The target is a BrnT family toxin: MKFEWDENKRRANIRKHGVDFVDAASIFDGDVVVILDDRFEYGEARYIAFGLLRGKSIKVIVVAYTERGGNVRIISARKALKHEESFYFEQIAD

The starting binder is a nanobody (VHH): EVQLVESGGGLVQPGRSLTLSCAASGFTFSSYFMGWYRQAPGKQRELVAAILAEYTSIADSVKGRFTISRDNAKNSIYLQMNSLRPEDTALYYCAAHSLDSDTDYWGQGTQVTVSS

Here is the predicted structure of the unmutated complex.
Amino acid sequence: MKFEWDENKRRANIRKHGVDFVDAASIFDGDVVVILDDRFEYGEARYIAFGLLRGKSIKVIVVAYTERGGNVRIISARKALKHEESFYFEQIAD
Amino acid sequence: EVQLVESGGGLVQPGRSLTLSCAASGFTFSSYFMGWYRQAPGKQRELVAAILAEYTSIADSVKGRFTISRDNAKNSIYLQMNSLRPEDTALYYCAAHSLDSDTDYWGQGTQVTVSS
């Protein structure tokens, strides 16, 4: 699995959300919950992945991405909200 | 313009059932974290049921009695409430939570009262 992103967006995501896309990519090595994000009426399909970011502390993160030429193109990444975290663990427990 | 409109609340006797409906307009909700919340007087608002894509969750306090479903053609979600108890009495809200922003949408709520 190969990853790509816009470098300006990566730096902006660190400033806004405190999550580096380099680290966010690691969630795809574990259990992820993936949904189709059809909030965009015209444009390429987007996906939302919920997964565990392992590091100094373990946290659930939410990664928006699209597929381009067989690559995962990361658009944004953020810490999950409380209800999103609970939701993630409920799905994985089964 | 985004709107969420709840309906189906009312006064019912314990042990009866109700179906709440939430009609969404102004967005396609299939990619939103959609939830039913309730708030009883003097208590904090609590999440009762949620749906995101094909995934659902139900709060432990109502598991086995409540279910959530979605009808994409009607842009609506539903809360089926069975075996209602007096402690289920609350104002029930439909909410849509954006996955990539801080924007939340809330309905005005529909009252459910379970009493003899």
């Amino acid at each position: 699995m190969k990853f790509e992103w816009d470098e300006n967006k990566r730096r902006a995501n660190i400033r806004k959300h405190g999550v580096d896309f380099v680290d966010a990519a690691s969630i795809f090595d574990g259990d992820v919950v993936v949904i189709l994000d059809d909030r965009f009426e015209y444009g390429e399909a987007r996906y939302i992945a919920f997964g565990l970011l392992r590091g100094k502390s373990i946290k659930v993160i939410v990664v928006a991405y699209t597929e381009r030429g067989g690559n995962v193109r990361i658009i944004s990444a953020r810490k999950a909200l409380k209800h999103e975290e609970s939701f993630y663990f409920e799905q994985i427990a089964d | 313009e985004v709107q969420l409109v709840e309906s189906g609340g009312g006064l019912v006797q314990p042990g009866r059932s109700l179906t709440l409906s939430c009609a969404a307009s102004g967005f396609t909700f299939s990619s939103y974290f959609m939830g039913w919340y309730r708030q009883a007087p003097g208590k904090q608002r609590e999440l009762v049921a949620a749906i995101l894509a094909e995934y659902t969750s139900i709060a432990d306090s109502v598991k086995g009695r409540f279910t959530i479903s979605r009808d994409n053609a009607k842009n609506s979600i539903y809360l089926q409430m069975n075996s209602l108890r007096p402690e289920d009495t609350a104002l029930y809200y439909c909410a849509a939570h954006s996955l990539d922003s801080d924007t939340d949408y809330w309905g005005q709520g529909t009252q459910v009262t379970v009493s003899s």

The site spans target strand residues Val33 to Asp37 and Arg78, loop residues Arg39 and Leu81, and helical residues including Lys16, His83, Phe87, Glu90 and Gln91. At the start, the binder's CDR1 meets target Asp38, Arg39, His83 and Phe87, CDR2 lies across Ile35, Phe87 and Gln91, and CDR3 reaches Arg39, Arg78 and His83. Numbering is sequential along each chain and follows no antibody scheme.

All structures and binding outcomes here are computed predictions, and none has been measured. Each variant is built on, and compared with, the best design so far, called the incumbent.

## Variant 1: Ser31Asp

With Ser31Asp, the binder's predicted hold stays about the same, and the incumbent remains. In CDR1, Ser31 hydrogen-bonds to the side chain and backbone of target Asp38 and rests against Arg39. Aspartate keeps only the Arg39 contact, suggesting that those hydrogen bonds contribute little.

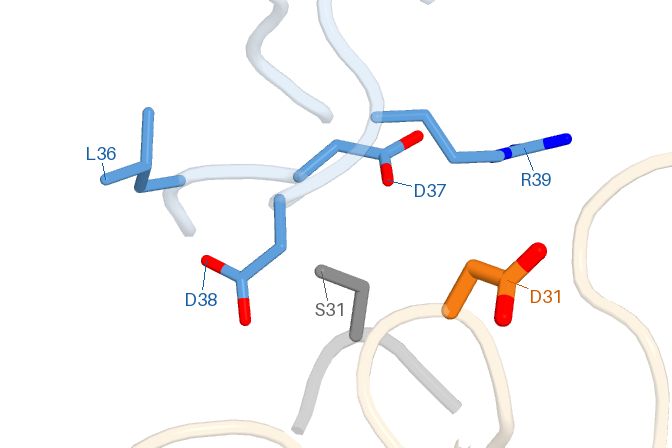
Ser31Asp beside target Leu36 to Arg39, with the old side chain gray, the new one orange and target residues blue. Here and below, any dashes link polar atoms that lie close in one sampled model; the text follows the consensus of the predictions, so the two can differ.

## Variant 2: Tyr55Leu

In the Tyr55Leu variant, predicted recognition improves, making it the incumbent. The CDR2 tyrosine touches target Val33, Ile35, Phe87 and Gln91. Leucine keeps the last two, while binder Ser31 gains a hydrogen bond to target Asp37. A smaller hydrophobic side chain may let the binder settle more comfortably.

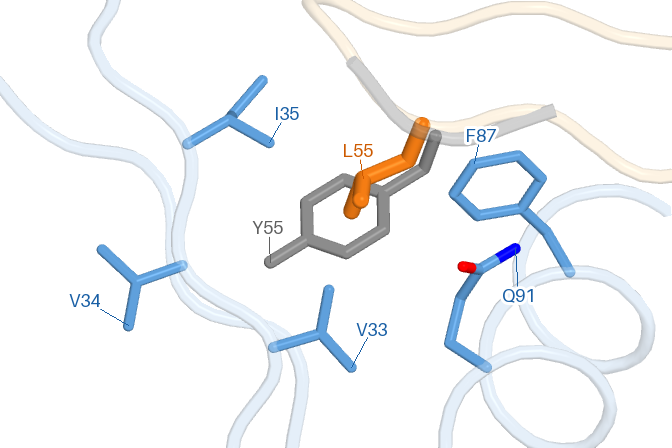
Tyr55Leu with target Val33, Ile35, Phe87 and Gln91.

## Variant 3: Phe33Met

The Phe33Met variant is predicted to bind far less tightly than the incumbent and is dropped. Phe33 in CDR1 lies against target His83, Glu84 and Phe87. The variant cannot be placed reliably, so its contacts are unknown, but flexible methionine may be a poor replacement for a flat, rigid ring.

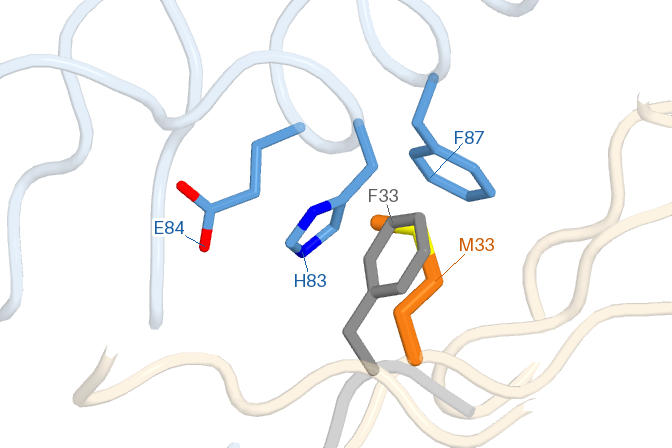
Phe33Met with target His83, Glu84 and Phe87.

## Variant 4: His97Leu

With His97Leu, the binder's hold is expected to loosen greatly, so the incumbent stands. His97 in CDR3 sits against target His83. Leucine removes both its ring and its polarity, but with no trustworthy model of the new complex, the cause remains open.

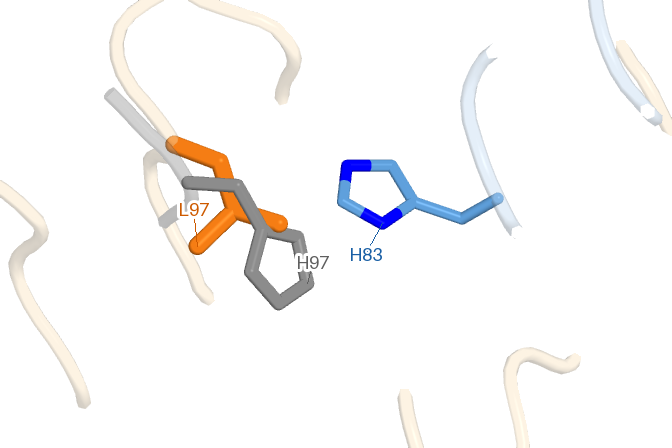
His97Leu with target His83.

## Variant 5: Leu55Gly and Leu99Trp

With Leu55Gly and Leu99Trp together, predicted recognition is far poorer, and neither is kept. Binder Leu55 touches target Phe87 and Gln91, while the backbone of CDR3's Leu99 hydrogen-bonds to target Arg78. The variant's placement is uncertain. Glycine may give up packing and tryptophan may crowd the site, but their effects cannot be separated.

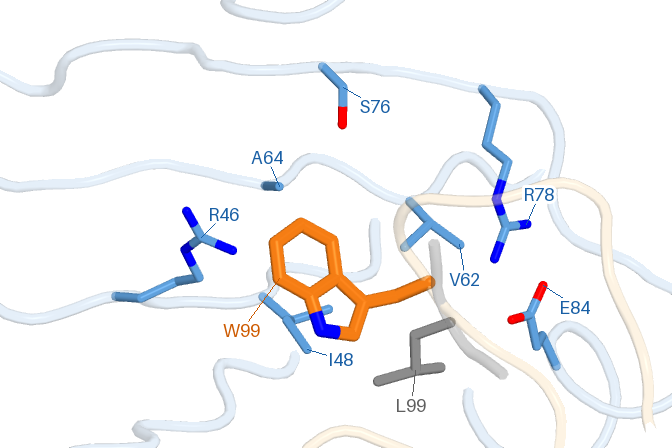
Leu99Trp among target residues including Ile48, Val62, Arg78 and Glu84.

## Variant 6: Phe33His

The Phe33His variant is computed to bind far less tightly and is set aside. No dependable model shows what becomes of the contacts with target His83, Glu84 and Phe87. Histidine is aromatic but smaller and more polar than phenylalanine, so a ring alone seems insufficient.

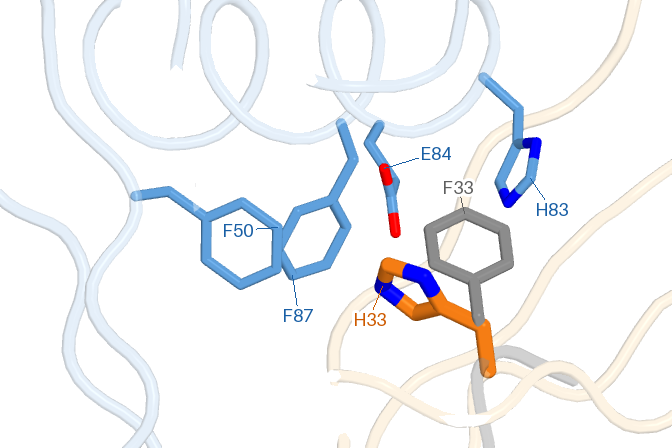
Phe33His with target Phe50, His83, Glu84 and Phe87.

## Variant 7: Phe33Thr

With Phe33Thr, the predicted hold loosens, and phenylalanine stays. Short, branched threonine probably cannot cover target His83, Glu84 and Phe87 as the ring does. The new complex is too uncertain to explain why this costs less than methionine or histidine.

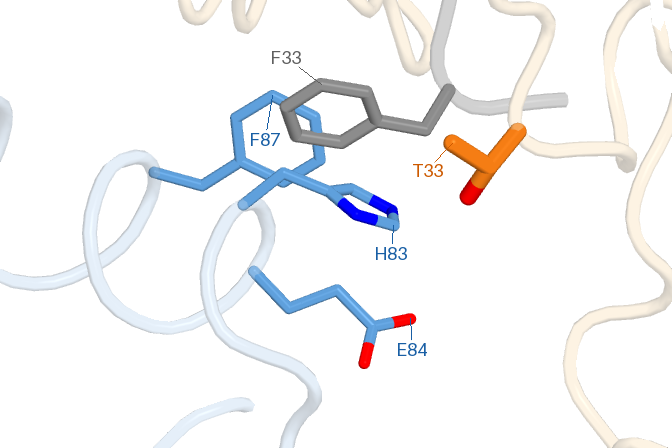
Phe33Thr with target His83, Glu84 and Phe87.

## Variant 8: Ser101Gly

In the Ser101Gly variant, modelled recognition improves, and the substitution is carried forward. Ser101 in CDR3 has no consistent target partner, and glycine only grazes target Arg78 and Leu81. Next door, binder Asp100 trades its salt bridge with target Arg39 for a backbone hydrogen bond to Arg78.

Glycine permits backbone shapes that other residues disfavor, which may enable this bond. The benefit apparently outlasts two other changes: binder Ser31 loses hydrogen bonds to target Asp37 and Arg39, and binder Asp60 approaches the similarly charged target Glu90.

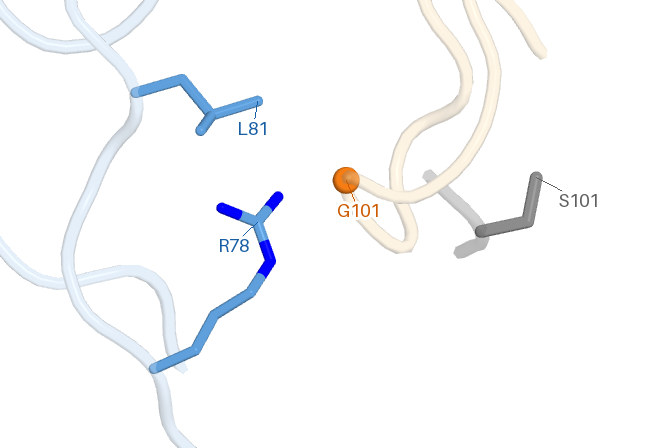
Ser101Gly near target Arg78 and Leu81, with the old binder laid onto the new pose.

## Variant 9: Ser57Leu

The Ser57Leu variant is predicted to bind about as tightly as the incumbent and is not adopted. Ser57 in CDR2 meets target Phe87 and Glu90. Leucine adds target Ser86, but binder Ala50 loses contact with Phe87, so the changes may cancel.

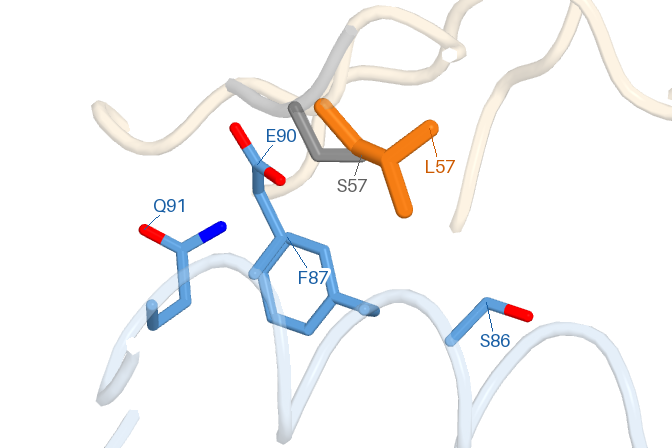
Ser57Leu with target Ser86, Phe87, Glu90 and Gln91.

## Variant 10: Asp102Glu

With Asp102Glu, the hold is predicted to tighten, giving a new incumbent. Asp102 in CDR3 makes no lasting target contact, whereas glutamate, one methylene longer, forms a salt bridge with target Lys16. That bridge need not be the cause, since simply replacing the short aspartate could suit the loop.

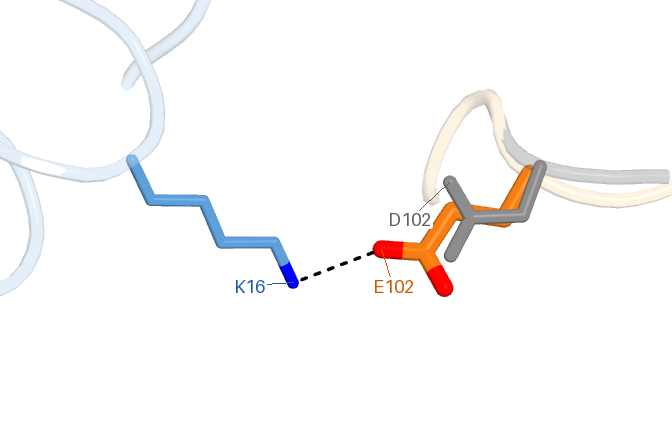
Asp102Glu with target Lys16.

## Variant 11: Phe29Val and Leu52Val

With Phe29Val and Leu52Val together, predicted recognition improves, and both are kept. Position 29 in CDR1 has no stable target contact before or after. In CDR2, Leu52 touches target Ile35, Phe50 and Phe87, and valine retains only Phe87. Meanwhile, binder Leu99 gains contact with target Ile35. Smaller side chains may let the loops repack, but neither substitution can be credited alone.

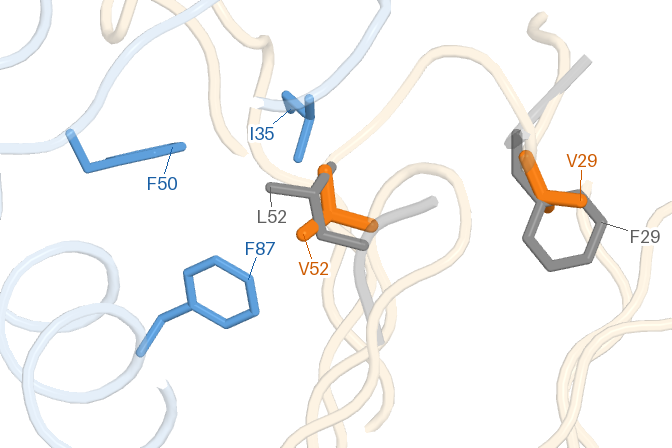
Leu52Val and Phe29Val with target Ile35, Phe50 and Phe87.

## Variant 12: Gly101Pro

The Gly101Pro variant is expected to bind far less tightly, so glycine stays. Proline brushes target Arg39 instead of Arg78 and Leu81. Binder Asp100 loses its backbone bond to target Arg78, and binder Glu102 its bridge to target Lys16. Proline's constrained backbone probably forces a different loop shape.

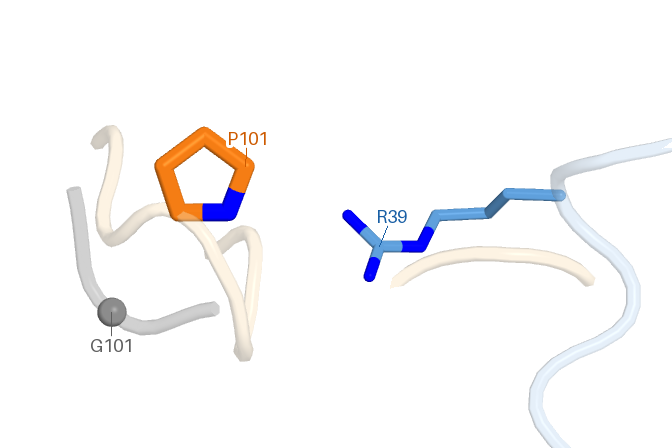
Gly101Pro near target Arg39, with the old binder laid onto the new pose.

## Variant 13: His97Leu

With His97Leu on the present incumbent, the predicted hold again loosens greatly, and histidine is retained. This time leucine is seen touching target His83, just as histidine does. The contacts do not explain the loss, though histidine's flat shape or polarity may matter.

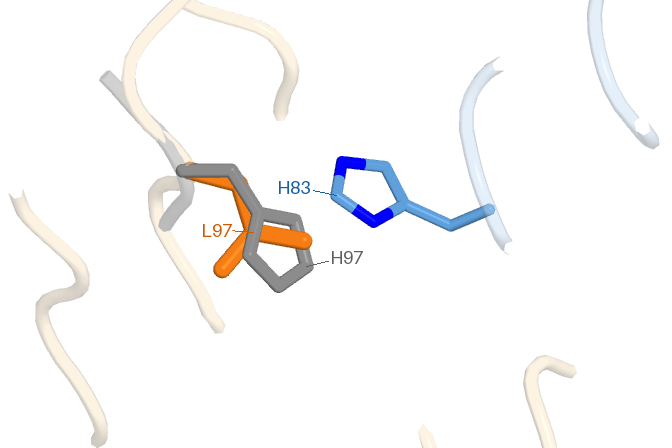
His97Leu with target His83.

## Variant 14: Phe33His

In this Phe33His variant, computed recognition is again far poorer, leaving the incumbent unchanged. Both rings contact target His83 and Phe87. Having the same neighbors does not mean packing equally well, and phenylalanine's larger nonpolar face probably fits them better.

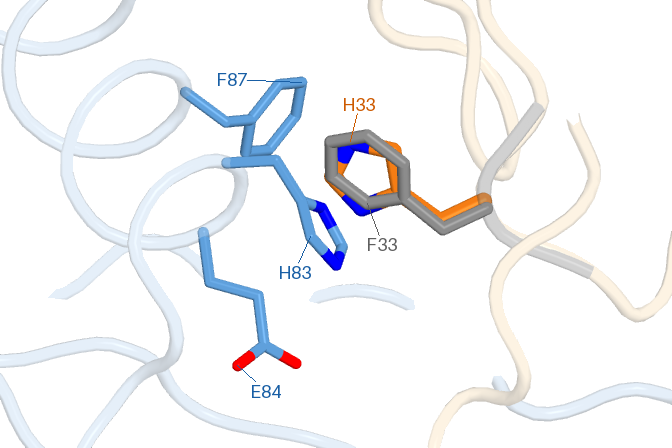
Phe33His with target His83, Glu84 and Phe87.

## Variant 15: Gly101Met

The Gly101Met variant is predicted to bind far less tightly and is dropped. Methionine makes fuller contact than glycine with target Arg78 and Leu81, yet binder Asp100 and Glu102 lose their respective links to target Arg78 and Lys16. The extra packing seems to come at the expense of loop geometry.

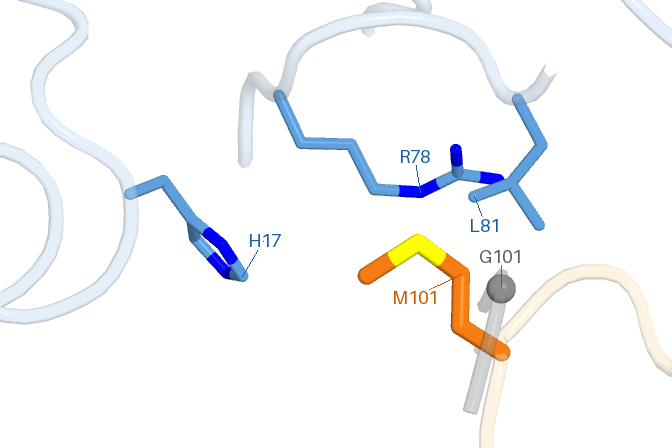
Gly101Met with target His17, Arg78 and Leu81.

## Variant 16: Ser57Arg

With Ser57Arg, the modelled hold loosens sharply, so serine remains. Serine here touches target Glu90. Arginine touches both Glu90 and Phe87 but forms no salt bridge, and the binder's framework Leu47 loses contact with target His83. Since leucine is tolerated at 57, arginine's length or charge may be the difficulty.

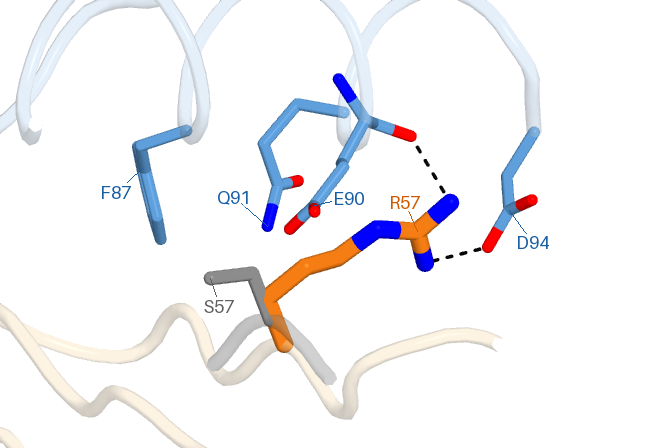
Ser57Arg with target Phe87, Glu90, Gln91 and Asp94.

## Variant 17: Gly101Glu

In the Gly101Glu variant, predicted recognition is far poorer, and the incumbent stands. Glutamate lies against target Arg78 and Leu81, which glycine only skims, and forms a salt bridge with Arg78. Binder Phe33 also gains target Glu84. However, binder Leu99 loses target Ile35, and binder Asp100 loses its backbone bond to Arg78. All three replacements of Gly101 break that bond, suggesting that it matters more than added side-chain contacts.

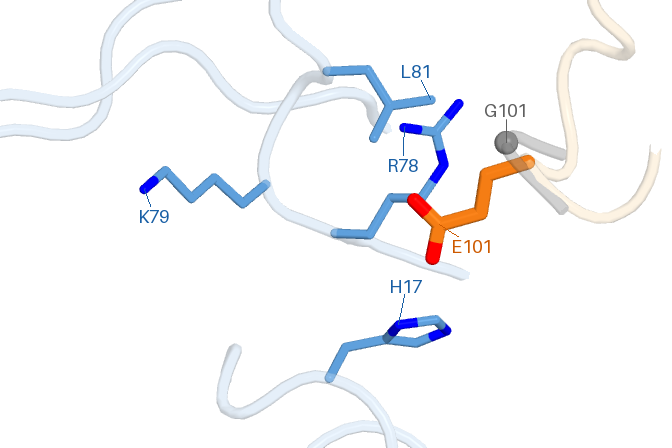
Gly101Glu with target His17, Arg78, Lys79 and Leu81.

## Variant 18: Glu102Met

The Glu102Met variant is predicted to bind about as tightly as the incumbent and is not adopted. Methionine gives up the salt bridge with target Lys16 and finds no regular partner. The bridge thus appears dispensable, and the earlier gain may owe more to removing aspartate.

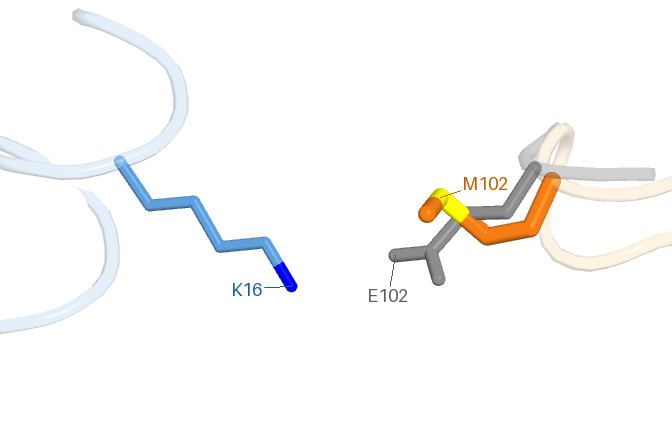
Glu102Met with target Lys16.

## The final design

The best design is variant 11, which carries Phe29Val, Leu52Val, Tyr55Leu, Ser101Gly and Asp102Glu. Its interface is confidently modelled, and its predicted binding is far better than the start's.

Its sequence is: EVQLVESGGGLVQPGRSLTLSCAASGFTVSSYFMGWYRQAPGKQRELVAAIVAELTSIADSVKGRFTISRDNAKNSIYLQMNSLRPEDTALYYCAAHSLDGETDYWGQGTQVTVSS

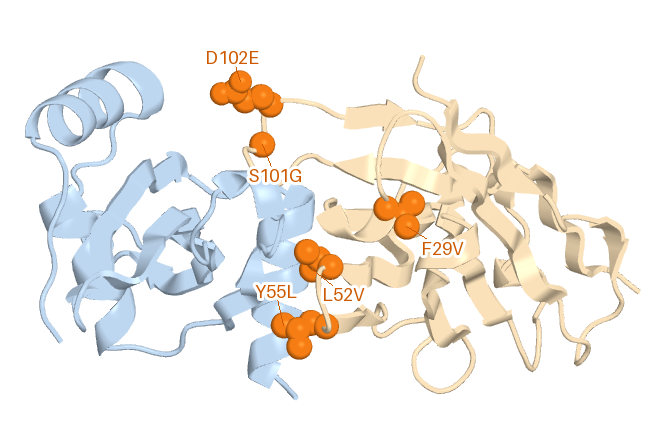
The final complex, with the target pale blue, the binder pale orange and side chains that differ from the start as orange spheres.

## What this target wants

Against target His83 and Phe87, the predictions favor a large nonpolar ring at binder position 33, supported by histidine at 97. Nearby they favor modest hydrophobic side chains: binder Leu55, which finally touches target Ile35, Phe87 and Gln91, and Val52, though it is tested only alongside Val29. Binder position 57 accepts serine or leucine.

At target Arg78, they favor backbone hydrogen bonds involving binder Leu99 and Asp100, with glycine at 101 apparently permitting the necessary shape. Binder position 102 does about equally well with glutamate or methionine, and 31 with serine or aspartate.

The predictions argue against methionine, histidine or threonine at binder position 33, leucine at 97, arginine at 57, and a rigid or long residue at 101, even where it adds contacts.